Residue changes in a nanobody against a cupin domain protein

The target is the cupin type-2 domain-containing protein from Vallitalea guaymasensis, shown here as a sequence that may be one domain of it.

Target sequence: MHMILPEGEALPEHYSNSNVYMTVVKGKLTIALDGEPTREYACGTLLKIPYQTKMNVVNRHAETLELIVVKAPAPKAQF

Starting nanobody, numbered sequentially like the target: EVQLVESGGGLVQAGGSLRLSCVASGITFGDNYMAWYRQPPGNERDWVATIYDSRTYYADSVKGRFTVSRDNAKNTLYLQMNSLEPEDTATYYCWDQSNNIWGQGTLVTVSS

Predicted starting complex, target first:
Amino acid sequence: MHMILPEGEALPEHYSNSNVYMTVVKGKLTIALDGEPTREYACGTLLKIPYQTKMNVVNRHAETLELIVVKAPAPKAQF
Amino acid sequence: EVQLVESGGGLVQAGGSLRLSCVASGITFGDNYMAWYRQPPGNERDWVATIYDSRTYYADSVKGRFTVSRDNAKNTLYLQMNSLEPEDTATYYCWDQSNNIWGQGTLVTVSS
């Protein structure tokens, strides 16, 4: 999934039902995971967000934020 | 300890107005990223408006009707909601991004 977030906008709070792999392809990601401080990640970063984690994604920078988001089940389904 | 407390929710008729307040304790706002989110019944918590530094941003669904502001001397964040519609019915939450702290929410019900 390719997500595009203009300056100052935020995604709905999401509760992941699977592992989420999030790649920052443009801009800077500001993300708050449940129980953790808010963190910022630069373009080129890959994040793994565990199953059943609440997350809040924002773009607080002028450059448009673009993410590639993949939800993947456990690899055992491929073996 | 950082705490956020929302107030000002209630029942209002469509076309009406409400002003929500979010009072912070344990911090000084300054230039912190503060936002309003809302959770309609049975739905995810959706972003509504942001104030960061001196800039404000709004979700498309509320532009022109809602205004976010803050009074740093009172450590209070405001959301002025005008021309309310039944679709605005939700629990409204304030969020301090820097501390990743949420308020308890205040219920807004807009009747048709």

Nothing here has been tested at the bench; the structures and the effects on binding alike are computed predictions.

The first step makes three replacements in the starting design: phenylalanine in place of Tyr52 and arginine in place of Tyr57, both in CDR2, and glycine in place of Asn100 in CDR3. Together they are expected to reduce affinity sharply, and the starting design remains the working design. There, the binder's Tyr52 packs on the target's Arg60, Tyr57 packs on Glu7 and Gly8 and hydrogen-bonds to Glu7, and the side chain of Asn100 hydrogen-bonds to the backbone of the target's Leu33 and Glu36 while resting on Ala32. With the replacements, the model finds no binding position it can trust. One likely contributor is glycine, which has no side chain to replace the hydrogen bonds of Asn100.

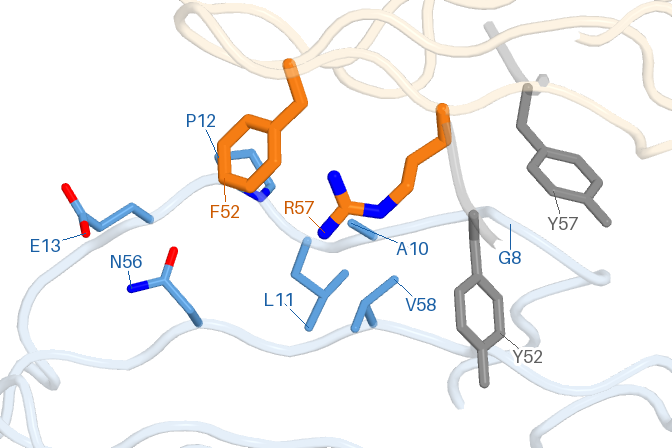
Tyrosine 57 to arginine and tyrosine 52 to phenylalanine in the binder, with the old side chains in gray, the new ones in orange and target residues including Gly8, Glu13 and Val58 in blue. Only one of the repeated predictions is pictured each time, with dashes for its possible hydrogen bonds; the description keeps to bonds found in a majority of the models.

The next step places lysine in place of Arg55 in CDR2 and glutamine in place of Asn100. The modelled interface deteriorates severely, and neither replacement is kept. In the working design, the binder's Arg55 forms a salt bridge with the target's Glu7, and Asn100 holds the backbone of Leu33 and Glu36. The variant has no reliable predicted placement. Lysine keeps the positive charge, so the longer glutamine may be the poorer fit, though the pair is not separated here.

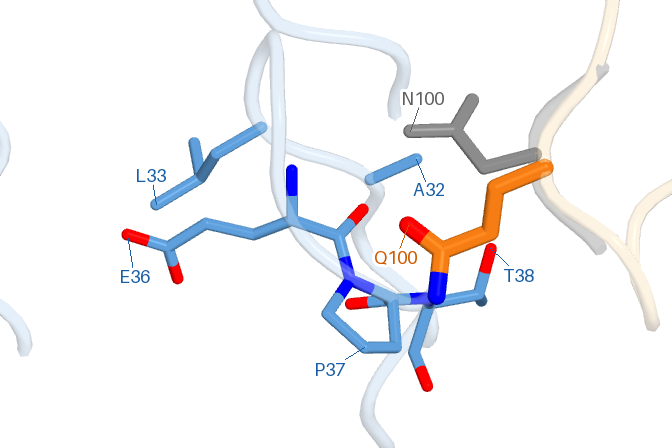
Glutamine in place of Asn100, laid onto the earlier design's pose, near the target's Ala32, Leu33 and Glu36.

Serine in place of Arg55, glutamic acid in place of Tyr57 and glutamine in place of Asn100 make up the following step. A large loss of affinity is predicted, and the working design stands. Arg55 and Tyr57 of the binder both engage the target's Glu7, one by charge and the other by a hydrogen bond and packing. The model cannot settle the altered binder on the target. A probable reason is charge: serine removes the positive partner of Glu7, while the new glutamic acid brings a second negative group to the same place.

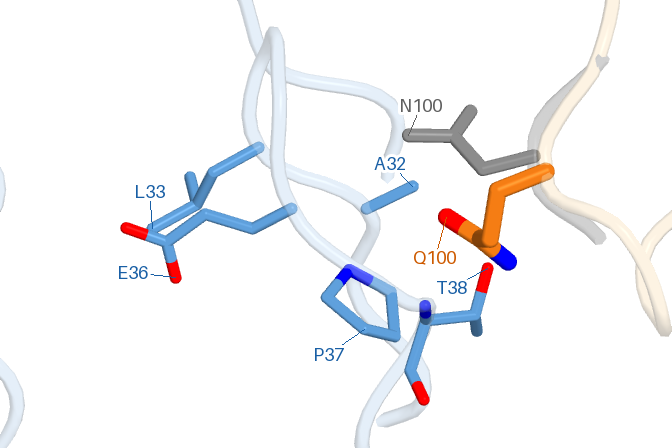
Glutamine in place of Asn100, laid onto the earlier design's pose, with the target's Leu33, Glu36 and Thr38 among the residues drawn.

Another step puts asparagine in place of Tyr33 in CDR1, tyrosine in place of Arg55 and phenylalanine in place of Tyr57. This combination is expected to reduce affinity greatly, and it is dropped. In the working design, the binder's Tyr33 packs on the target's Val58 and Arg60, while Arg55 and Tyr57 hold Glu7. None of these contacts can be traced in the variant, whose position is left uncertain. Tyrosine lacks the charge of Arg55 and phenylalanine lacks the hydroxyl of Tyr57, so Glu7 probably loses its polar partners.

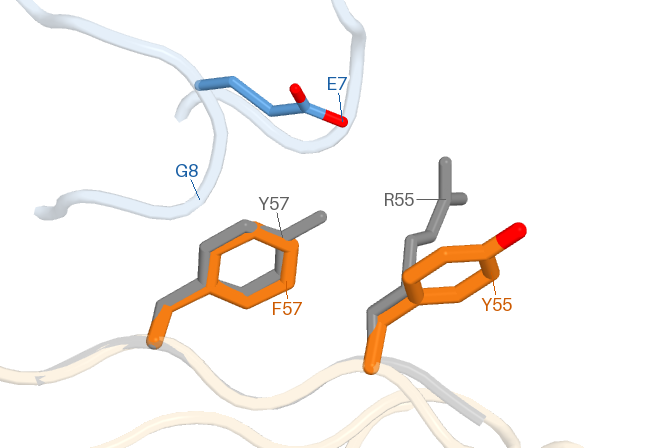
Phenylalanine in place of Tyr57 and tyrosine in place of Arg55, laid onto the earlier design's pose, beside the target's Glu7 and Gly8.

Phenylalanine in place of Tyr33, serine in place of Tyr57 and methionine in place of Trp95 in CDR3 come next. The modelled interface again deteriorates by a wide margin, so the working design is unchanged. Its Trp95 lies against the target's Ala32, Asn56 and Val58, and its Tyr57 covers Glu7 and Gly8. No dependable arrangement is predicted once these side chains change. Serine and methionine both give up an aromatic ring, and the lost contact surface may be part of the cause.

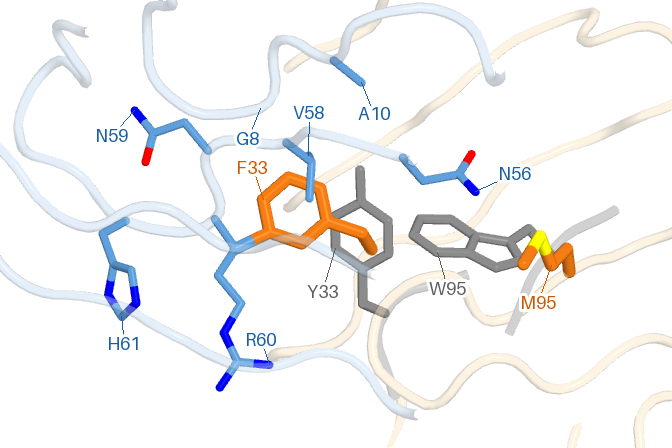
Phenylalanine in place of Tyr33 and methionine in place of Trp95, near target residues including Asn56, Val58 and Arg60.

In CDR2, leucine now stands in place of Tyr52 and histidine in place of Arg55. Affinity is expected to fall steeply, and the step is not carried forward. The binder's Tyr52 had packed on the target's Arg60, and Arg55 had paired with Glu7; the variant yields no pose that can be relied on. Histidine is largely uncharged at neutral pH, so it is probably a weaker partner for Glu7 than arginine, but the share due to leucine is unknown.

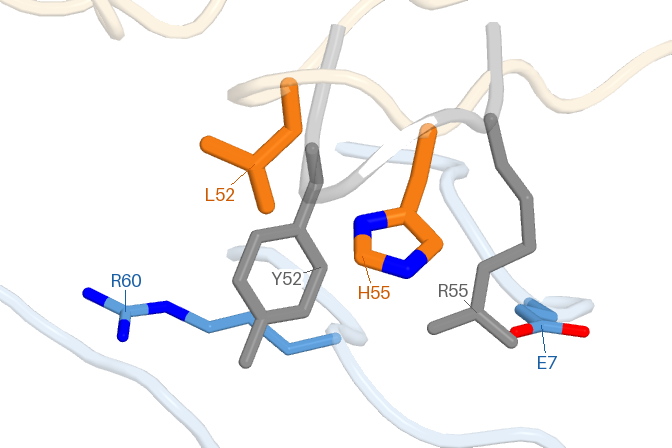
Leucine in place of Tyr52 and histidine in place of Arg55, beside the target's Glu7 and Arg60.

A further step combines asparagine in place of Tyr33, leucine in place of Arg55 and threonine in place of Asn100. It too is predicted to weaken binding heavily, and the working design persists. The changes touch three separate contacts: Tyr33 with the target's Val58 and Arg60, Arg55 with Glu7, and Asn100 with Ala32 and the backbone of Leu33 and Glu36. The model offers no clear replacement for any of them. Leucine cannot form a salt bridge, which plausibly leaves Glu7 without its charged partner.

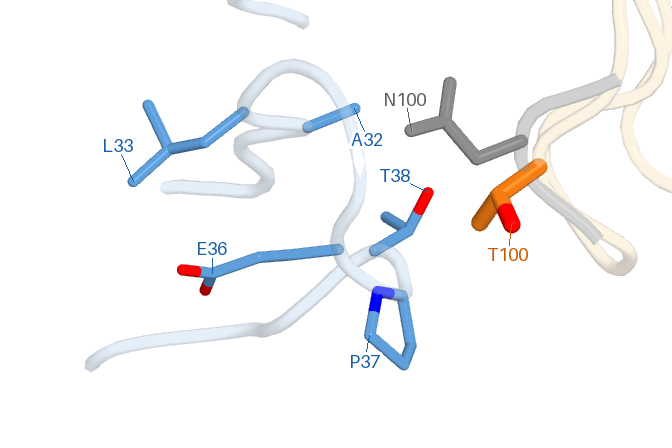
Threonine in place of Asn100, laid onto the earlier design's pose, near the target's Ala32, Leu33 and Glu36.

Isoleucine in place of Tyr33, phenylalanine in place of Tyr52 and aspartic acid in place of Asn100 are then tried together. The modelled interface is much poorer, and all three are discarded. Tyr33 and Tyr52 of the binder both pack on the target's Arg60, and Asn100 sits close to Glu36. The variant's placement is unresolved. Aspartic acid may be repelled by the negative charge of Glu36, although the other changes could contribute as much.

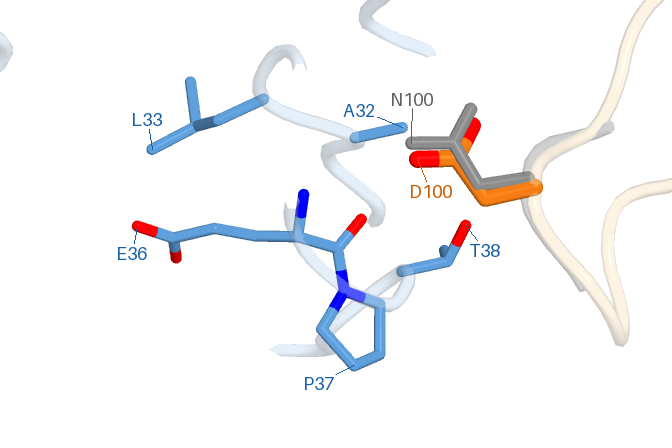
Aspartic acid in place of Asn100, laid onto the earlier design's pose, with the target's Leu33, Glu36 and Thr38 among the residues drawn.

The next step pairs valine in place of Met34 in CDR1 with phenylalanine in place of Tyr52. It is expected to enhance affinity, and both replacements enter the working design. Phenylalanine keeps the packing on the target's Arg60, as its aromatic ring would allow. Position 34 has no steady contact with the target before or after, so the contacts do not explain the gain.

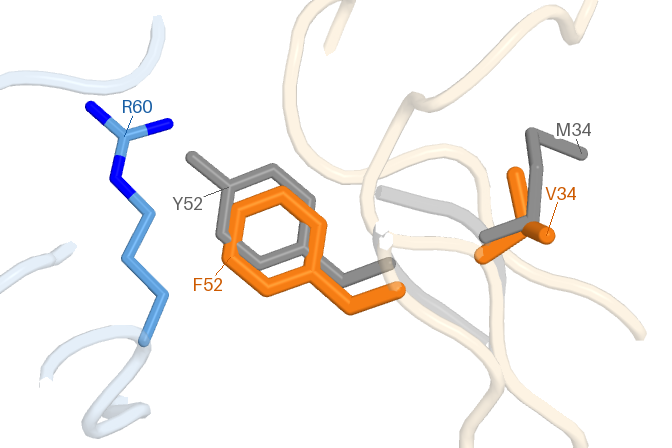
Phenylalanine in place of Tyr52 and valine in place of Met34, with the target's Arg60.

From this design, tyrosine returns in place of Phe52, lysine takes the place of Arg55 and aspartic acid the place of Ser98 in CDR3. The modelled interface improves, and the three replacements are carried forward. Tyrosine still packs on the target's Arg60, and lysine preserves the salt bridge with Glu7. The clearest change is at position 98: serine has only slight contact with the target's Thr38, whereas aspartic acid forms a salt bridge with Arg60. The neighboring Gln97 of the binder also gains packing on Val58. The added pairing of opposite charges is a likely source of the benefit, though it is not isolated from the other changes.

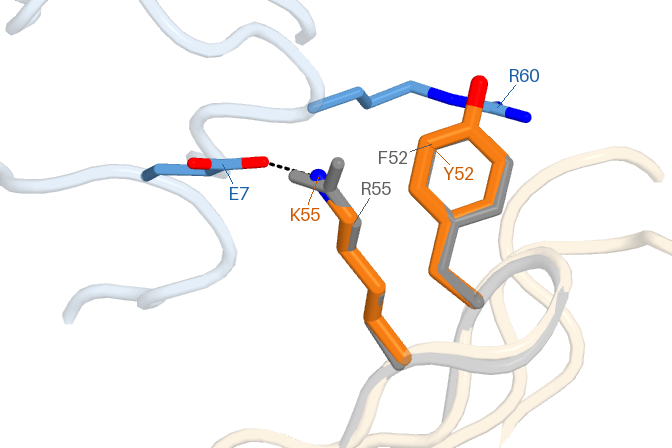
Tyrosine in place of Phe52 and lysine in place of Arg55, beside the target's Glu7 and Arg60.

Phenylalanine in place of Tyr33, leucine in place of Asp98 and arginine in place of Asn100 form the following step. Affinity is expected to drop sharply, and the working design is retained. In it, the side chain of Tyr33 hydrogen-bonds to the backbone of the target's Gly8, and Asp98 pairs with Arg60. Neither contact is confidently recovered. Leucine has no charge to offer Arg60, which probably counts against it.

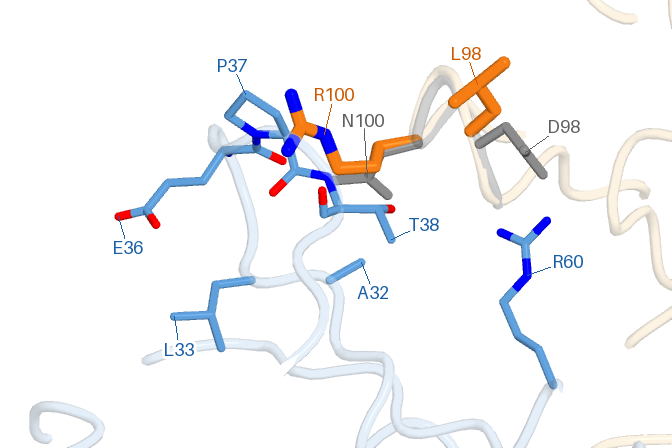
Arginine in place of Asn100 and leucine in place of Asp98, laid onto the earlier design's pose, near target residues including Glu36 and Arg60.

The step after it sets glutamine in place of Tyr57, tyrosine in place of Asp98 and glutamine in place of Asn100. A severe deterioration is predicted, and nothing is kept. The binder's contacts with the target's Glu7 and Gly8, with Arg60, and with the backbone of Leu33 and Glu36 are all put at risk at once, and the model no longer places the binder with confidence. Exchanging the aspartic acid for a neutral tyrosine likely costs the salt bridge to Arg60.

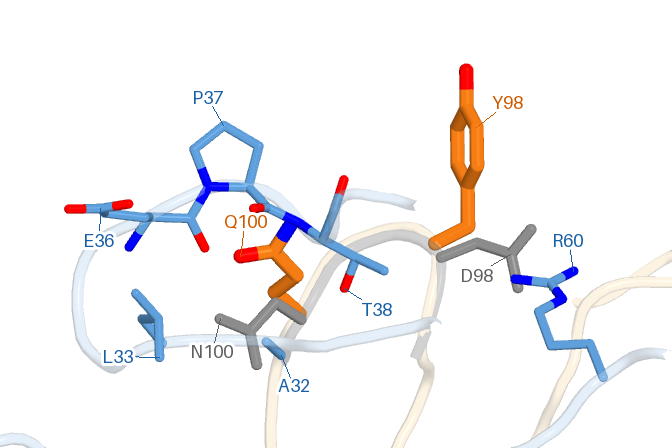
Glutamine in place of Asn100 and tyrosine in place of Asp98, laid onto the earlier design's pose, near target residues including Leu33, Glu36 and Arg60.

A smaller combination has phenylalanine in place of Tyr33 and tyrosine in place of Asp98. It is still expected to reduce affinity by a large amount, and the working design does not change. Again no trustworthy pose emerges. The replacements lack, respectively, the hydroxyl that can bond to the target's Gly8 backbone and the charge that pairs with its Arg60, a plausible joint cause.

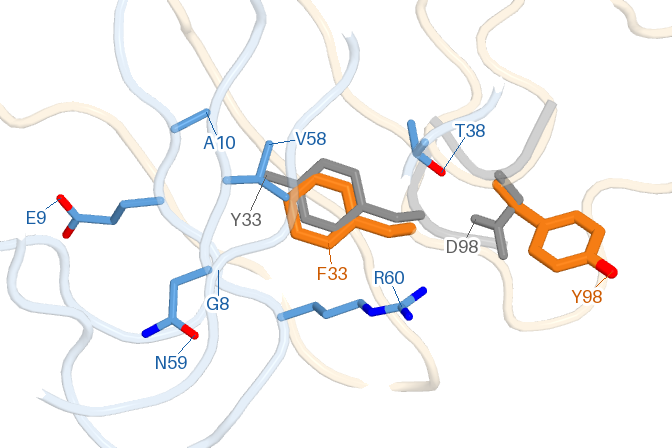
Phenylalanine in place of Tyr33 and tyrosine in place of Asp98, near target residues including Gly8, Val58 and Arg60.

Two CDR3 changes follow: valine in place of Trp95 and glutamine in place of Asn100. They are expected to enhance affinity, and both join the working design. Valine makes no steady contact with the target, so the packing of Trp95 on Ala32, Asn56 and Val58 is given up. Glutamine, however, packs on the target's Ala32, Gly35 and Asn56 and hydrogen-bonds to Asn56, in exchange for the earlier bonds to the backbone of Leu33 and Glu36. Elsewhere, the binder's Glu44 gains a hydrogen bond to the target's His14 and Trp47 gains packing on Gly8. There are costs: Tyr33 loses its contacts with Gly8 and Val58, and the binder's Asp60 comes near the like-charged Glu9. The smaller valine may make room for the longer glutamine, but the two are not tested apart.

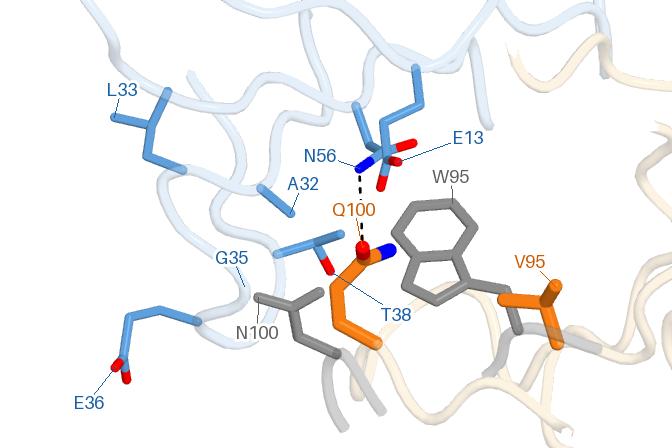
Glutamine in place of Asn100 and valine in place of Trp95, near target residues including Ala32, Gly35 and Asn56.

Threonine in place of Asp98 and asparagine in place of Gln100 are then introduced. The modelled interface deteriorates markedly, and the working design keeps its aspartic acid and glutamine. There, Asp98 not only pairs with the target's Arg60 but also packs on and hydrogen-bonds to Thr38, including a bond between the two backbones. The variant has no well-defined position. Threonine is polar but uncharged, so it probably cannot replace the attraction to Arg60.

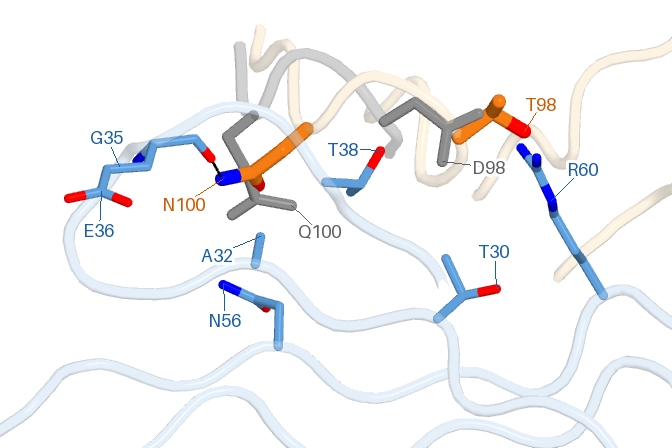
Asparagine in place of Gln100 and threonine in place of Asp98, near target residues including Thr38, Asn56 and Arg60.

One more combination brings tryptophan in place of Tyr33, threonine in place of Gln97 and tyrosine in place of Asp98. It is predicted to lower affinity substantially, and the working design is left as it was. All three original residues meet the target's Arg60: Tyr33 by packing, Gln97 by a hydrogen bond and Asp98 by a salt bridge. The model cannot establish how the variant sits. Loss of the negative charge at position 98 is a reasonable suspect, with the other two changes unresolved.

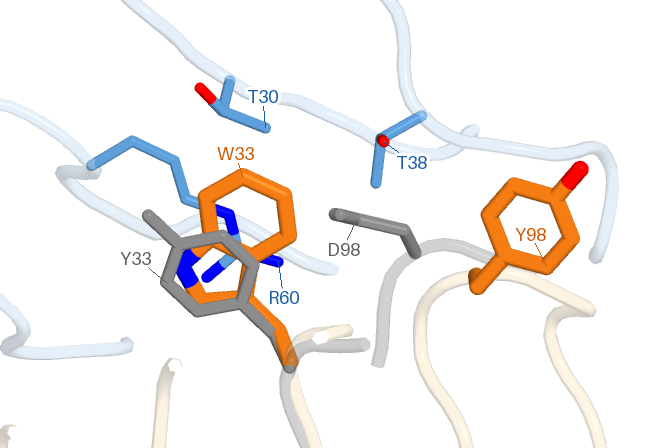
Tyrosine in place of Asp98 and tryptophan in place of Tyr33, laid onto the earlier design's pose, near the target's Thr30, Thr38 and Arg60.

The best design overall is therefore the one reached with Val95 and Gln100. Relative to the start it carries Val34, Lys55, Val95, Asp98 and Gln100, with tyrosine again at position 52, and its predicted gain in affinity is large.

Final design: EVQLVESGGGLVQAGGSLRLSCVASGITFGDNYVAWYRQPPGNERDWVATIYDSKTYYADSVKGRFTVSRDNAKNTLYLQMNSLEPEDTATYYCVDQDNQIWGQGTLVTVSS

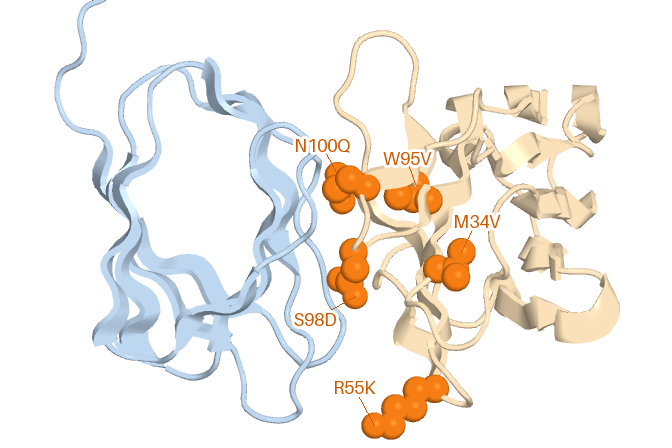
The whole final complex, with the target in pale blue, the binder in pale orange and the side chains that differ from the start as orange spheres.

For this target, the predictions favor a binder that matches charge on two sides. Toward the target's Arg60, they favor aspartic acid at position 98; leucine, threonine and tyrosine there all accompany large predicted losses, though always alongside other changes. Toward Glu7, they favor a positive residue at position 55, where arginine and lysine can each form the salt bridge, and tyrosine at 57, which adds packing and a hydrogen bond. Neutral residues at 55 and every substitute tried at 57 appear only in failing combinations. An aromatic ring suits position 52, where tyrosine and phenylalanine both pack on Arg60, and tyrosine remains the favored choice at 33.

Position 100 needs a polar side chain that suits its surroundings: asparagine works beside Trp95, and glutamine works beside Val95, while glutamine with Trp95 appears only in combinations that fare badly. In the framework, the binder's Arg45 pairs with the target's Glu13 and Trp47 packs on Gly8, Glu9 and Ala10; neither was varied, so keeping them is the cautious choice. What to avoid is negative charge near Glu7 or Glu9, loss of the negative charge facing Arg60, and changes to several contact residues at once, which leave the cause of a predicted loss unclear.